# Minibinder substitutions against a bacterial response regulator

Target, a bacterial response regulator: MNHRILVIDDDPKILETCQMILAPETSKAGEELESMAGELFEEEVENGPDETLNIKFEVTTANEGKIGVDEVGKALQAEQPFTMAFVDIRMPYGIDGLETARQILSIDPDMEIIILTGYSDTPRQSMARQLGVSNFQLLKKPFDPDELMQMAQFLAHRHDMHQRRGEQSK

Starting minibinder, 65 residues: SIDLRAVYRRGLELARGEPTDAEFEEIFRDFERVLEQVAGDPSAANPFYRLKYVLRMKEARARAQ

Structure prediction before any mutation:
């Protein structure tokens, strides 16, 4: 299942790093490993592997808060919404990261939010008050590939579970 | 040096089964070695990160029982 990820940060290194980790160019080794997972899922044996193994990401980047918010609106209108947004807390021009995240949630309240912080002193409760929600995540820069991937997989899985709950109630 | 395909296949088999504590310990050691070997190739590393997540969740559920 493909999940669309939005990364909003004025630092081009962060944008590039997130894209390389979450949605890299495919190597021959990577292609072989993905094919192996697909082969095992096609068996008729019950209780196949966790659906998390099939999660793939597509990354869109924005270097300003307003550009990121516009991308959320366009994605929702095209019926291809983002699953999550990684939003840098400090962007020197335009709206800041918390205001960006607030506007994103006003457009698409089902999106998961991850705040990227380079400074750890801002209290989570203060951020929750500004965002109007408490279920966002924090990721401190610098982050390693394992941290980024585990965060993305966790939130994608949580988002899928929420969608199934809605479908089952129909 | 370490066989990526063999380690990945073993990890998939464990994800479908009920690994023992020893099997969890062994596969996570193998994943550490693989991830070091493929550090320059994120597309090869990412399948292992995804499978590691699945196996860690499975381990946590097994210990809660």
């Amino acid at each position: 299942m493909n999940h669309r990820i939005l990364v909003i940060d004025d630092d081009p290194k962060i944008l590039e790093t997130c894209q390389m980790i979450l949605a890299p160019e495919t190597s021959k080794a990577g292609e072989e490993l993905e094919s192996m997972a697909g082969e095992l899922f096609e068996e008729e044996v019950e209780n196949g592997p966790d659906e998390t193994l099939n999660i793939k990401f597509e990354v869109t980047t924005a270097n300003e808060g307003k550009i990121g918010v516009d991308e959320v609106g366009k994605a929702l209108q095209a019926e291809q919404p983002f699953t999550m947004a990684f939003v840098d807390i400090r962007m020197p021009y335009g709206i800041d990261g918390l205001e960006t995240a607030r506007q994103i949630l006003s457009i698409d309240p089902d999106m998961e939010i991850i705040i990227l912080t380079g400074y750890s002193d801002t209290p989570r409760q203060s951020m929750a008050r500004q965002l109007g929600v408490s279920n966002f995540q924090l990721l401190k820069k610098p982050f390693d590939p394992d941290e980024l991937m585990q965060m993305a997989q966790f939130l994608a899985h949580r988002h899928d579970m929420h969608q199934r709950r809605g479908e089952q109630s129909k | 040096s370490i066989d990526l395909r063999a380690v990945y296949r073993r990890g998939l088999e464990l994800a479908r089964g009920e690994p023992t504590d020893a099997e969890f310990e062994e596969i996570f050691r193998d994943f550490e070695r693989v991830l070091e070997q493929v550090a320059g190739d994120p597309s090869a590393a990412n399948p292992f990160y995804r499978l590691k997540y699945v196996l860690r969740m499975k381990e946590a559920r097994a210990r809660a029982q």

The site comprised the target's helical and loop residues from Met20 to Glu44, a loop and strand from Thr52 to Lys56, and a helical face from Pro145 to His157. The starting binder could not be placed on the target with confidence. Structures and binding outcomes alike were computed, and nothing was measured. Each round made substitutions in the parent, the best binder so far, and they were carried forward only if the variant became the new parent.

Round 1. With valine in place of Pro42 and phenylalanine in place of Asn46, predicted affinity turned out lower. Both hydrophobic side chains entered the binder's helix 3, but neither design docked reliably, so contacts offered no explanation.

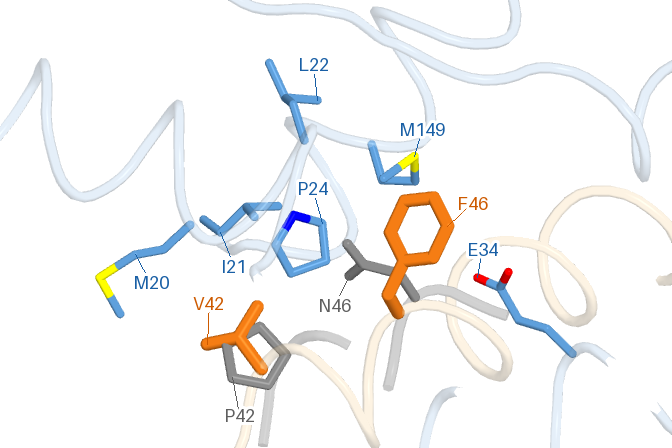
Val42 and Phe46 near target Met20, Ile21 and Pro24, with old side chains gray, new ones orange and target residues blue. Each close-up shows one of several predicted models, with close polar atoms joined by dashes; the text counts only contacts that most of the models share.

Round 2. For glutamine in place of Pro47 and arginine in place of Lys58, predicted binding was sharply up. A defined pose appeared, with Gln47 against target Leu33 and Glu34, and Arg58 in a salt bridge with target Glu51. Removing a proline may also have steadied helix 3. The variant became the parent.

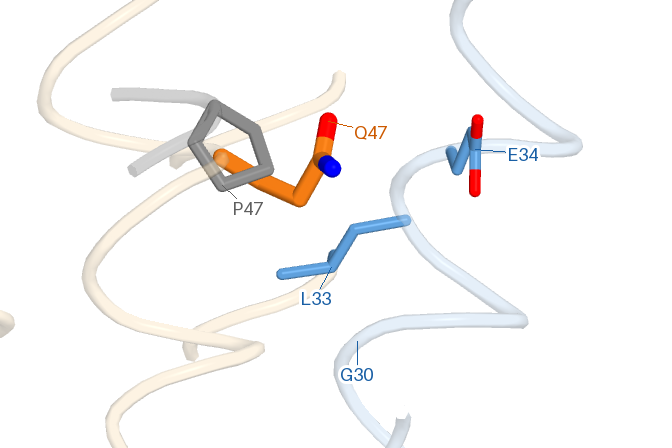
Gln47 in place of proline, with target Gly30, Leu33 and Glu34.

Round 3. The variant with glutamine in place of both Asp41 and Asn46, and isoleucine in place of Lys52, was predicted to bind far less strongly than the parent. Loop residue Asp41 had hydrogen-bonded to target Ser27, Asn46 to the target's Ile21 backbone, and Lys52 had paired with target Asp146. Longer side chains may have spoiled the hydrogen bonds, and isoleucine offered no charge. No reliable pose remained.

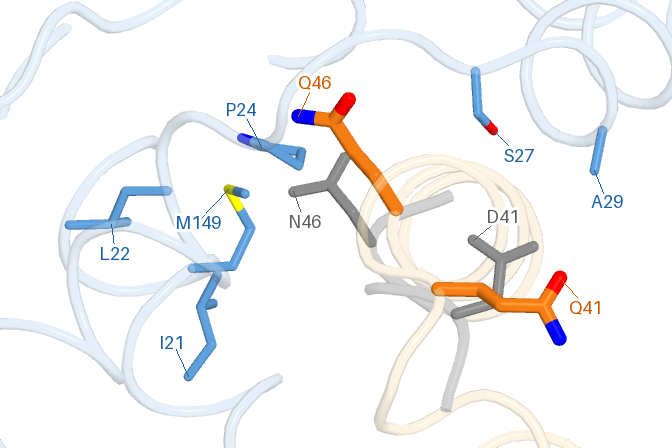
Gln41 and Gln46 near target Ile21, Pro24 and Ser27.

Round 4. With methionine in place of Leu51 and phenylalanine in place of Lys52, predicted affinity was much lower. Docking again became uncertain. Leu51 had only grazed target Leu53, so losing the salt bridge from Lys52 to target Asp146 seemed the likelier cause.

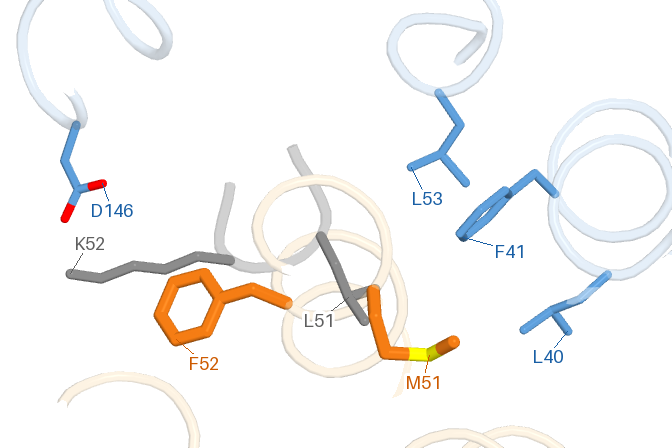
Met51 and Phe52 with target Leu53 and Asp146.

Round 5. For serine in place of Thr20 and isoleucine in place of Val54, predicted binding was up. Loop position 20 made no lasting contact either way. Ile54, one carbon larger than valine, kept the contact with target Leu53 and also reached Thr52, a plausible source of the gain. This became the parent.

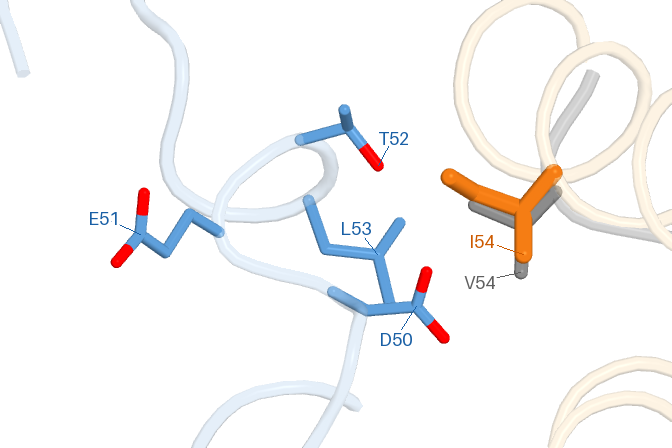
Ile54 in place of valine, beside target Thr52 and Leu53.

Round 6. The variant with tyrosine in place of Leu4, aspartate in place of Glu32 and glutamine in place of Met57 was predicted to bind more strongly. In helix 1, Tyr4 kept leucine's contact with target Leu33, added Ala29 and hydrogen-bonded to the target's Glu32, which leucine's side chain could not do. The other two positions had no persistent contacts, and binder Tyr8 lost touch with target Ala37. All three substitutions entered the parent.

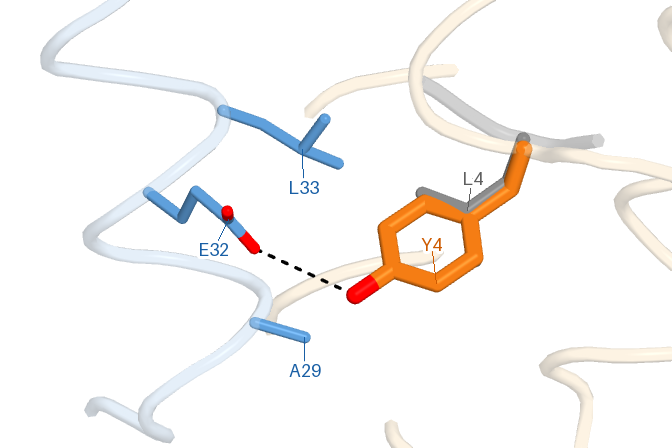
Tyr4 in place of leucine, with target Ala29, Glu32 and Leu33.

Round 7. With arginine in place of Tyr8, leucine in place of Arg9 and lysine in place of Tyr49, predicted affinity fell steeply. Tyr8 had covered target Leu33 and Met36, Arg9 had touched Met36, and Tyr49 had rested on target Pro145, Asp146 and Met149. Flexible, charged chains probably suited these largely nonpolar patches poorly, and the pose was lost.

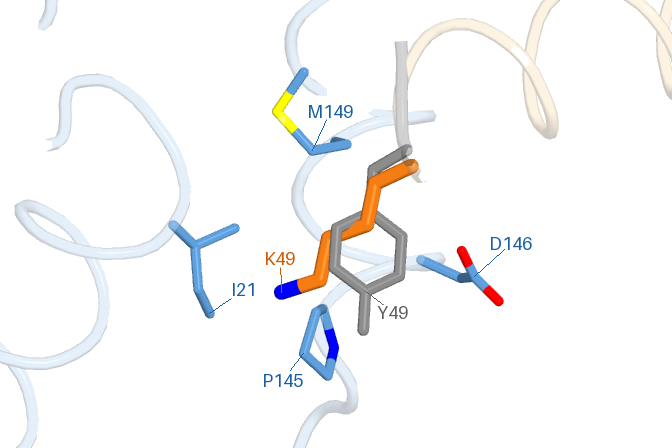
Lys49 laid onto the parent's pose, near target Pro145, Asp146 and Met149.

Round 8. For asparagine in place of Tyr8 and lysine in place of Arg16, predicted binding was down. Asn8 still touched target Leu33 and Met36 and gained a hydrogen bond to the Leu33 backbone. Arg16 had bonded to the target's Leu40 backbone and paired with Glu43, whereas Lys16, with fewer hydrogen-bond donors, only brushed Leu40 and Glu44. A new salt bridge from binder Arg61 to target Asp50 evidently did not compensate.

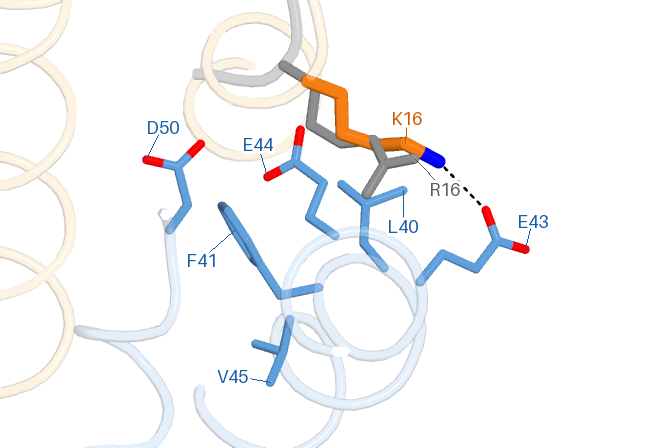
Lys16 in place of arginine, near target Leu40, Glu43 and Glu44.

Round 9. The variant with valine in place of Tyr8 and phenylalanine in place of Arg16 was predicted to bind far more weakly. It had no dependable pose. Valine offered less surface to target Leu33 and Met36, and phenylalanine could make neither of arginine's polar interactions.

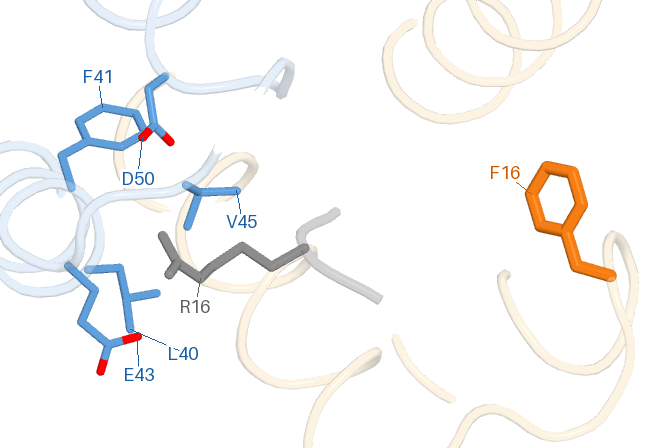
Phe16 laid onto the parent's pose, near target Leu40, Phe41 and Glu43.

Round 10. With glutamine in place of Arg50 and histidine in place of Ile54, predicted affinity was about unchanged, and the parent stayed. Arg50's hydrogen bonds to the target backbone at Leu53 and Ile55 gave way to one from Gln50 to target Gln153. His54 kept target Leu53 and bonded to the Thr52 backbone, while binder Tyr53 reached target His157. Gains and losses apparently balanced.

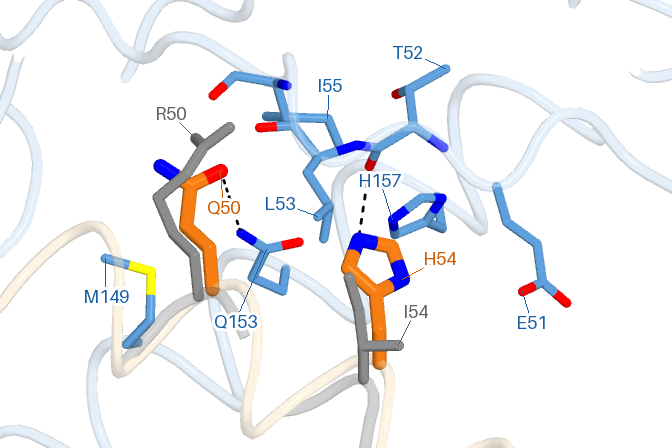
Gln50 and His54 with target Thr52, Leu53, Ile55 and Gln153.

Round 11. For leucine in place of Arg16 and aspartate in place of Pro42, predicted binding was down. Leu16 lay against target Leu40, Phe41 and Glu44 but lacked arginine's hydrogen bond and salt bridge. Asp42 kept proline's contacts with target Met20 and Pro24, though it put a charge beside nonpolar groups. Either could have been responsible.

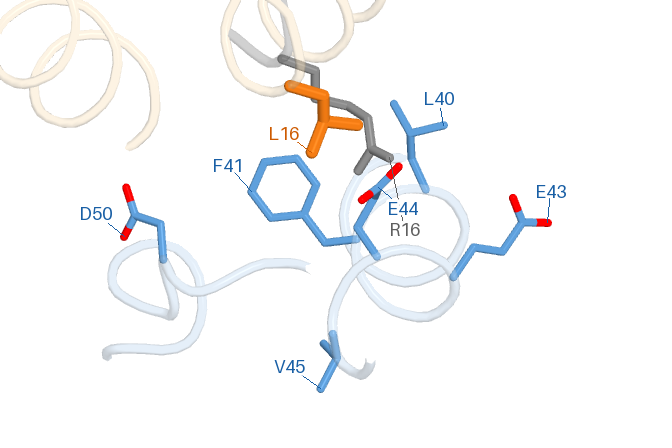
Leu16 in place of arginine, with target Leu40, Phe41 and Glu44.

Round 12. The variant with isoleucine in place of Leu51 and leucine in place of Ile54 was predicted to bind about as strongly as the parent, which was retained. Ile51 sat more closely against target Leu53. Leu54 held that residue too, trading target Pro49 and Thr52 for Asp50. Swapping isomers preserved size and hydrophobicity, consistent with the outcome.

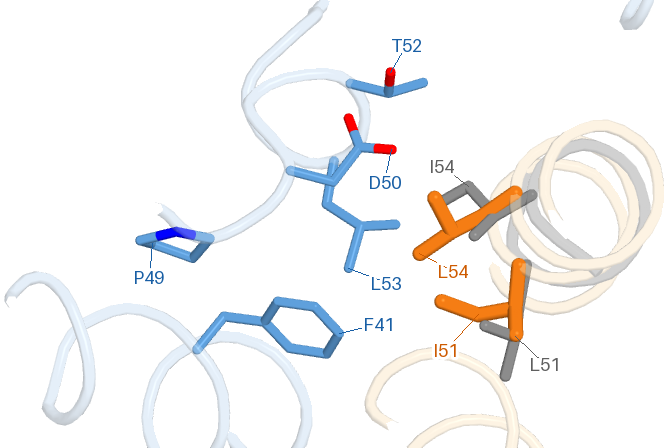
Ile51 and Leu54 near target Asp50, Thr52 and Leu53.

Round 13. With leucine in place of Tyr4 and alanine in place of Tyr8, predicted affinity was much lower. The smaller side chains scarcely reached target Leu33, Ala8 only skimmed Met36, and the hydrogen bond to target Glu32 disappeared. Binder Arg16 also lost its bond to the target backbone. Helix 1 seemed to need bulk along this face.

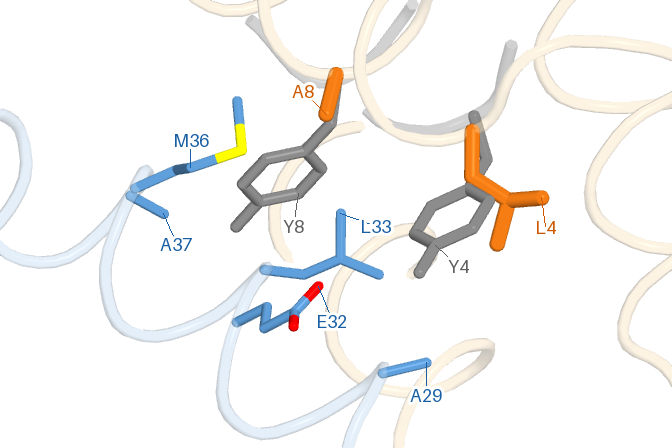
Leu4 and Ala8 facing target Glu32, Leu33 and Met36.

Round 14. For arginine in place of Glu36 and valine in place of Ala44, predicted binding was up. Binder position 36 made no stable contact. Ala44 had only loosely met the target, whereas Val44 settled against target Ala29 and Leu33, probably filling spare room. Binder Arg50 gained a salt bridge to target Glu34 and Tyr49 a backbone hydrogen bond to target Gln153, although helix 1 lost some contact with target Ala29 and Leu40. This became the parent.

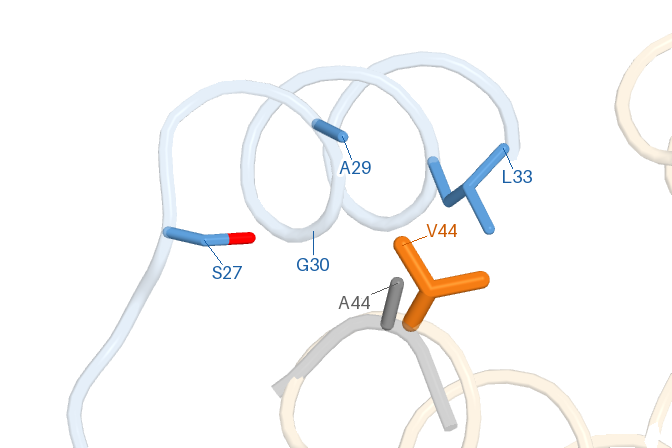
Val44 in place of alanine, with target Ala29, Gly30 and Leu33.

Round 15. The variant with tryptophan in place of Phe48 and aspartate in place of Tyr49 was predicted to bind far less strongly. It did not dock convincingly. Tryptophan may have crowded target Leu33, where Phe48 had rested, and aspartate replaced a ring with a negative charge beside target Asp146.

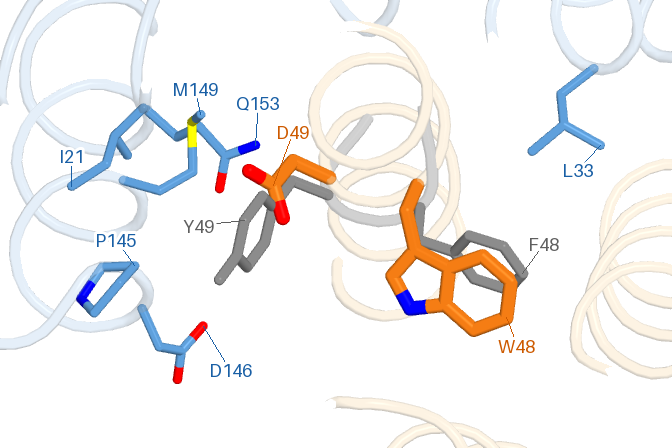
Trp48 and Asp49 laid onto the parent's pose, near target Leu33 and Asp146.

Round 16. With glutamate in place of Ser43, tyrosine in place of Val44 and lysine in place of Arg50, predicted affinity dropped sharply. Ser43 had nestled against target Thr26 and Ser27, bonding to the latter's backbone, and Arg50 had linked target Glu34, Phe41 and Asn54. The larger residues at 43 and 44 may not have fitted, but without a credible pose the cause stayed open.

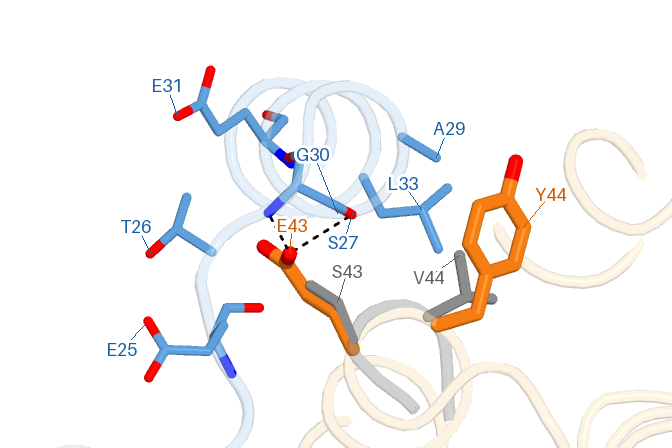
Glu43 and Tyr44 near target Thr26, Ser27, Ala29 and Leu33.

Round 17. For glutamate in place of Tyr49 and lysine in place of Gln57, predicted binding was far down. Glu49 held none of tyrosine's contacts, perhaps repelled by target Asp146, and binder Pro42 left target Met20 and Pro24. Lys57 exchanged contact with target Leu53 for a salt bridge to Glu44, apparently too little to compensate.

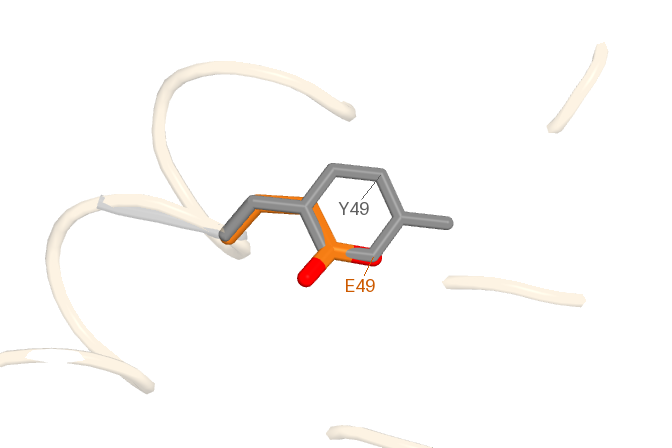
Glu49 in place of tyrosine, with the old binder laid onto the new pose and no target residue close enough to draw.

Round 18. The variant with asparagine in place of Ser43 and glutamine in place of Tyr49 was predicted to bind much more weakly. No reliable pose was found. Both replacements were neutral, suggesting that the lost ring, the extra bulk beside target Ser27, or both mattered even without added charge.

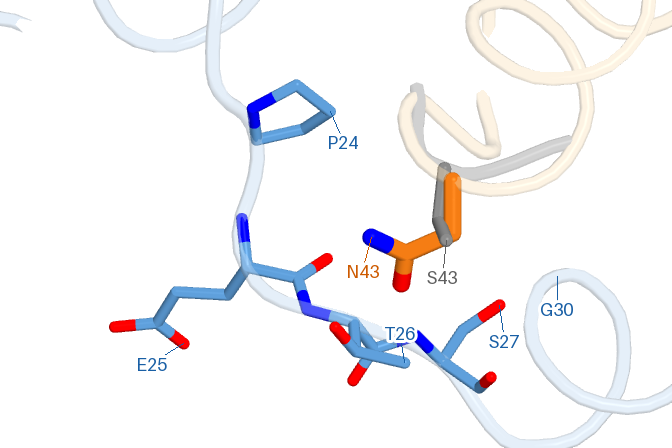
Asn43 laid onto the parent's pose, near target Thr26 and Ser27.

Round 19. With leucine in place of Val44, histidine in place of Tyr49 and lysine in place of Tyr53, predicted affinity was much lower. Leu44 kept valine's contacts. Lys53 gave up tyrosine's contact with target Ile55 but paired with target Asp50 and hydrogen-bonded to Thr52 and Gln153. His49 merely grazed target Asp146, suggesting that a smaller, more polar ring could not stand in for tyrosine. Binder Asn46 also lost its hydrogen bond, and Arg50 its salt bridge.

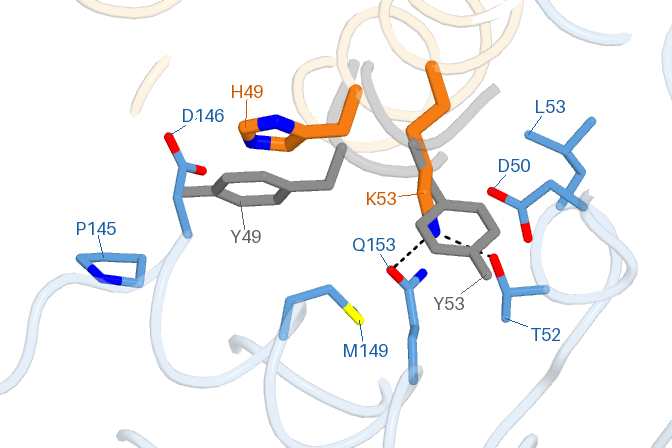
His49 and Lys53 near target Asp50, Leu53, Asp146 and Gln153.

The best design came from round 14. It carried the substitutions of rounds 2, 5, 6 and 14, had a confidently modelled interface and was predicted to bind far better than the start.

Final sequence: SIDYRAVYRRGLELARGEPSDAEFEEIFRDFDRVLRQVAGDPSVANQFYRLKYILRQREARARAQ

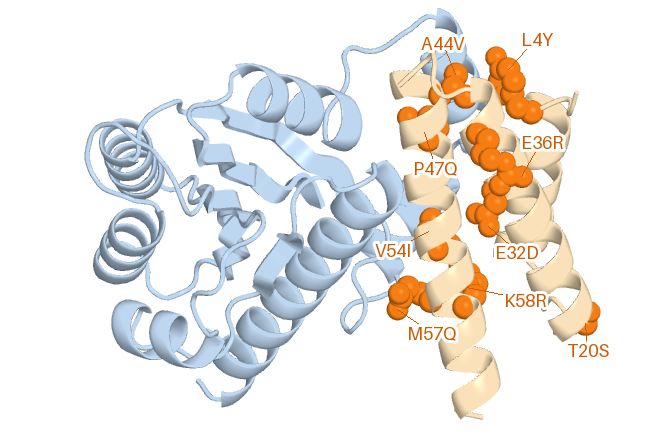
The final complex, with the target pale blue, the binder pale orange and side chains differing from the start as orange spheres.

The predictions favored broad coverage of the target's Leu33 and Met36, with binder Tyr4, Tyr8, Val44, Gln47 and Phe48 gathered around Leu33. They also favored Tyr49 over the target's Pro145 and Met149. Every variant that replaced Tyr8 or Tyr49 fared worse, though none changed either residue alone. Binder position 54, beside target Leu53, was more tolerant, accepting isoleucine, leucine or histidine in the combinations tried.

Around these patches, the predictions favored basic binder residues facing target acids: Lys52 at Asp146, Arg50 at Glu34 and Arg58 at Glu44. They also favored Arg16 beside target Leu40, and short polar side chains at binder positions 41, 43 and 46 to bond with target Ser27 and Ile21. The changes to avoid, on these predictions, were proline at 47, smaller or charged replacements for the tyrosines at 8 and 49, extra bulk at 43, and hydrophobic replacements for Arg16 or Lys52.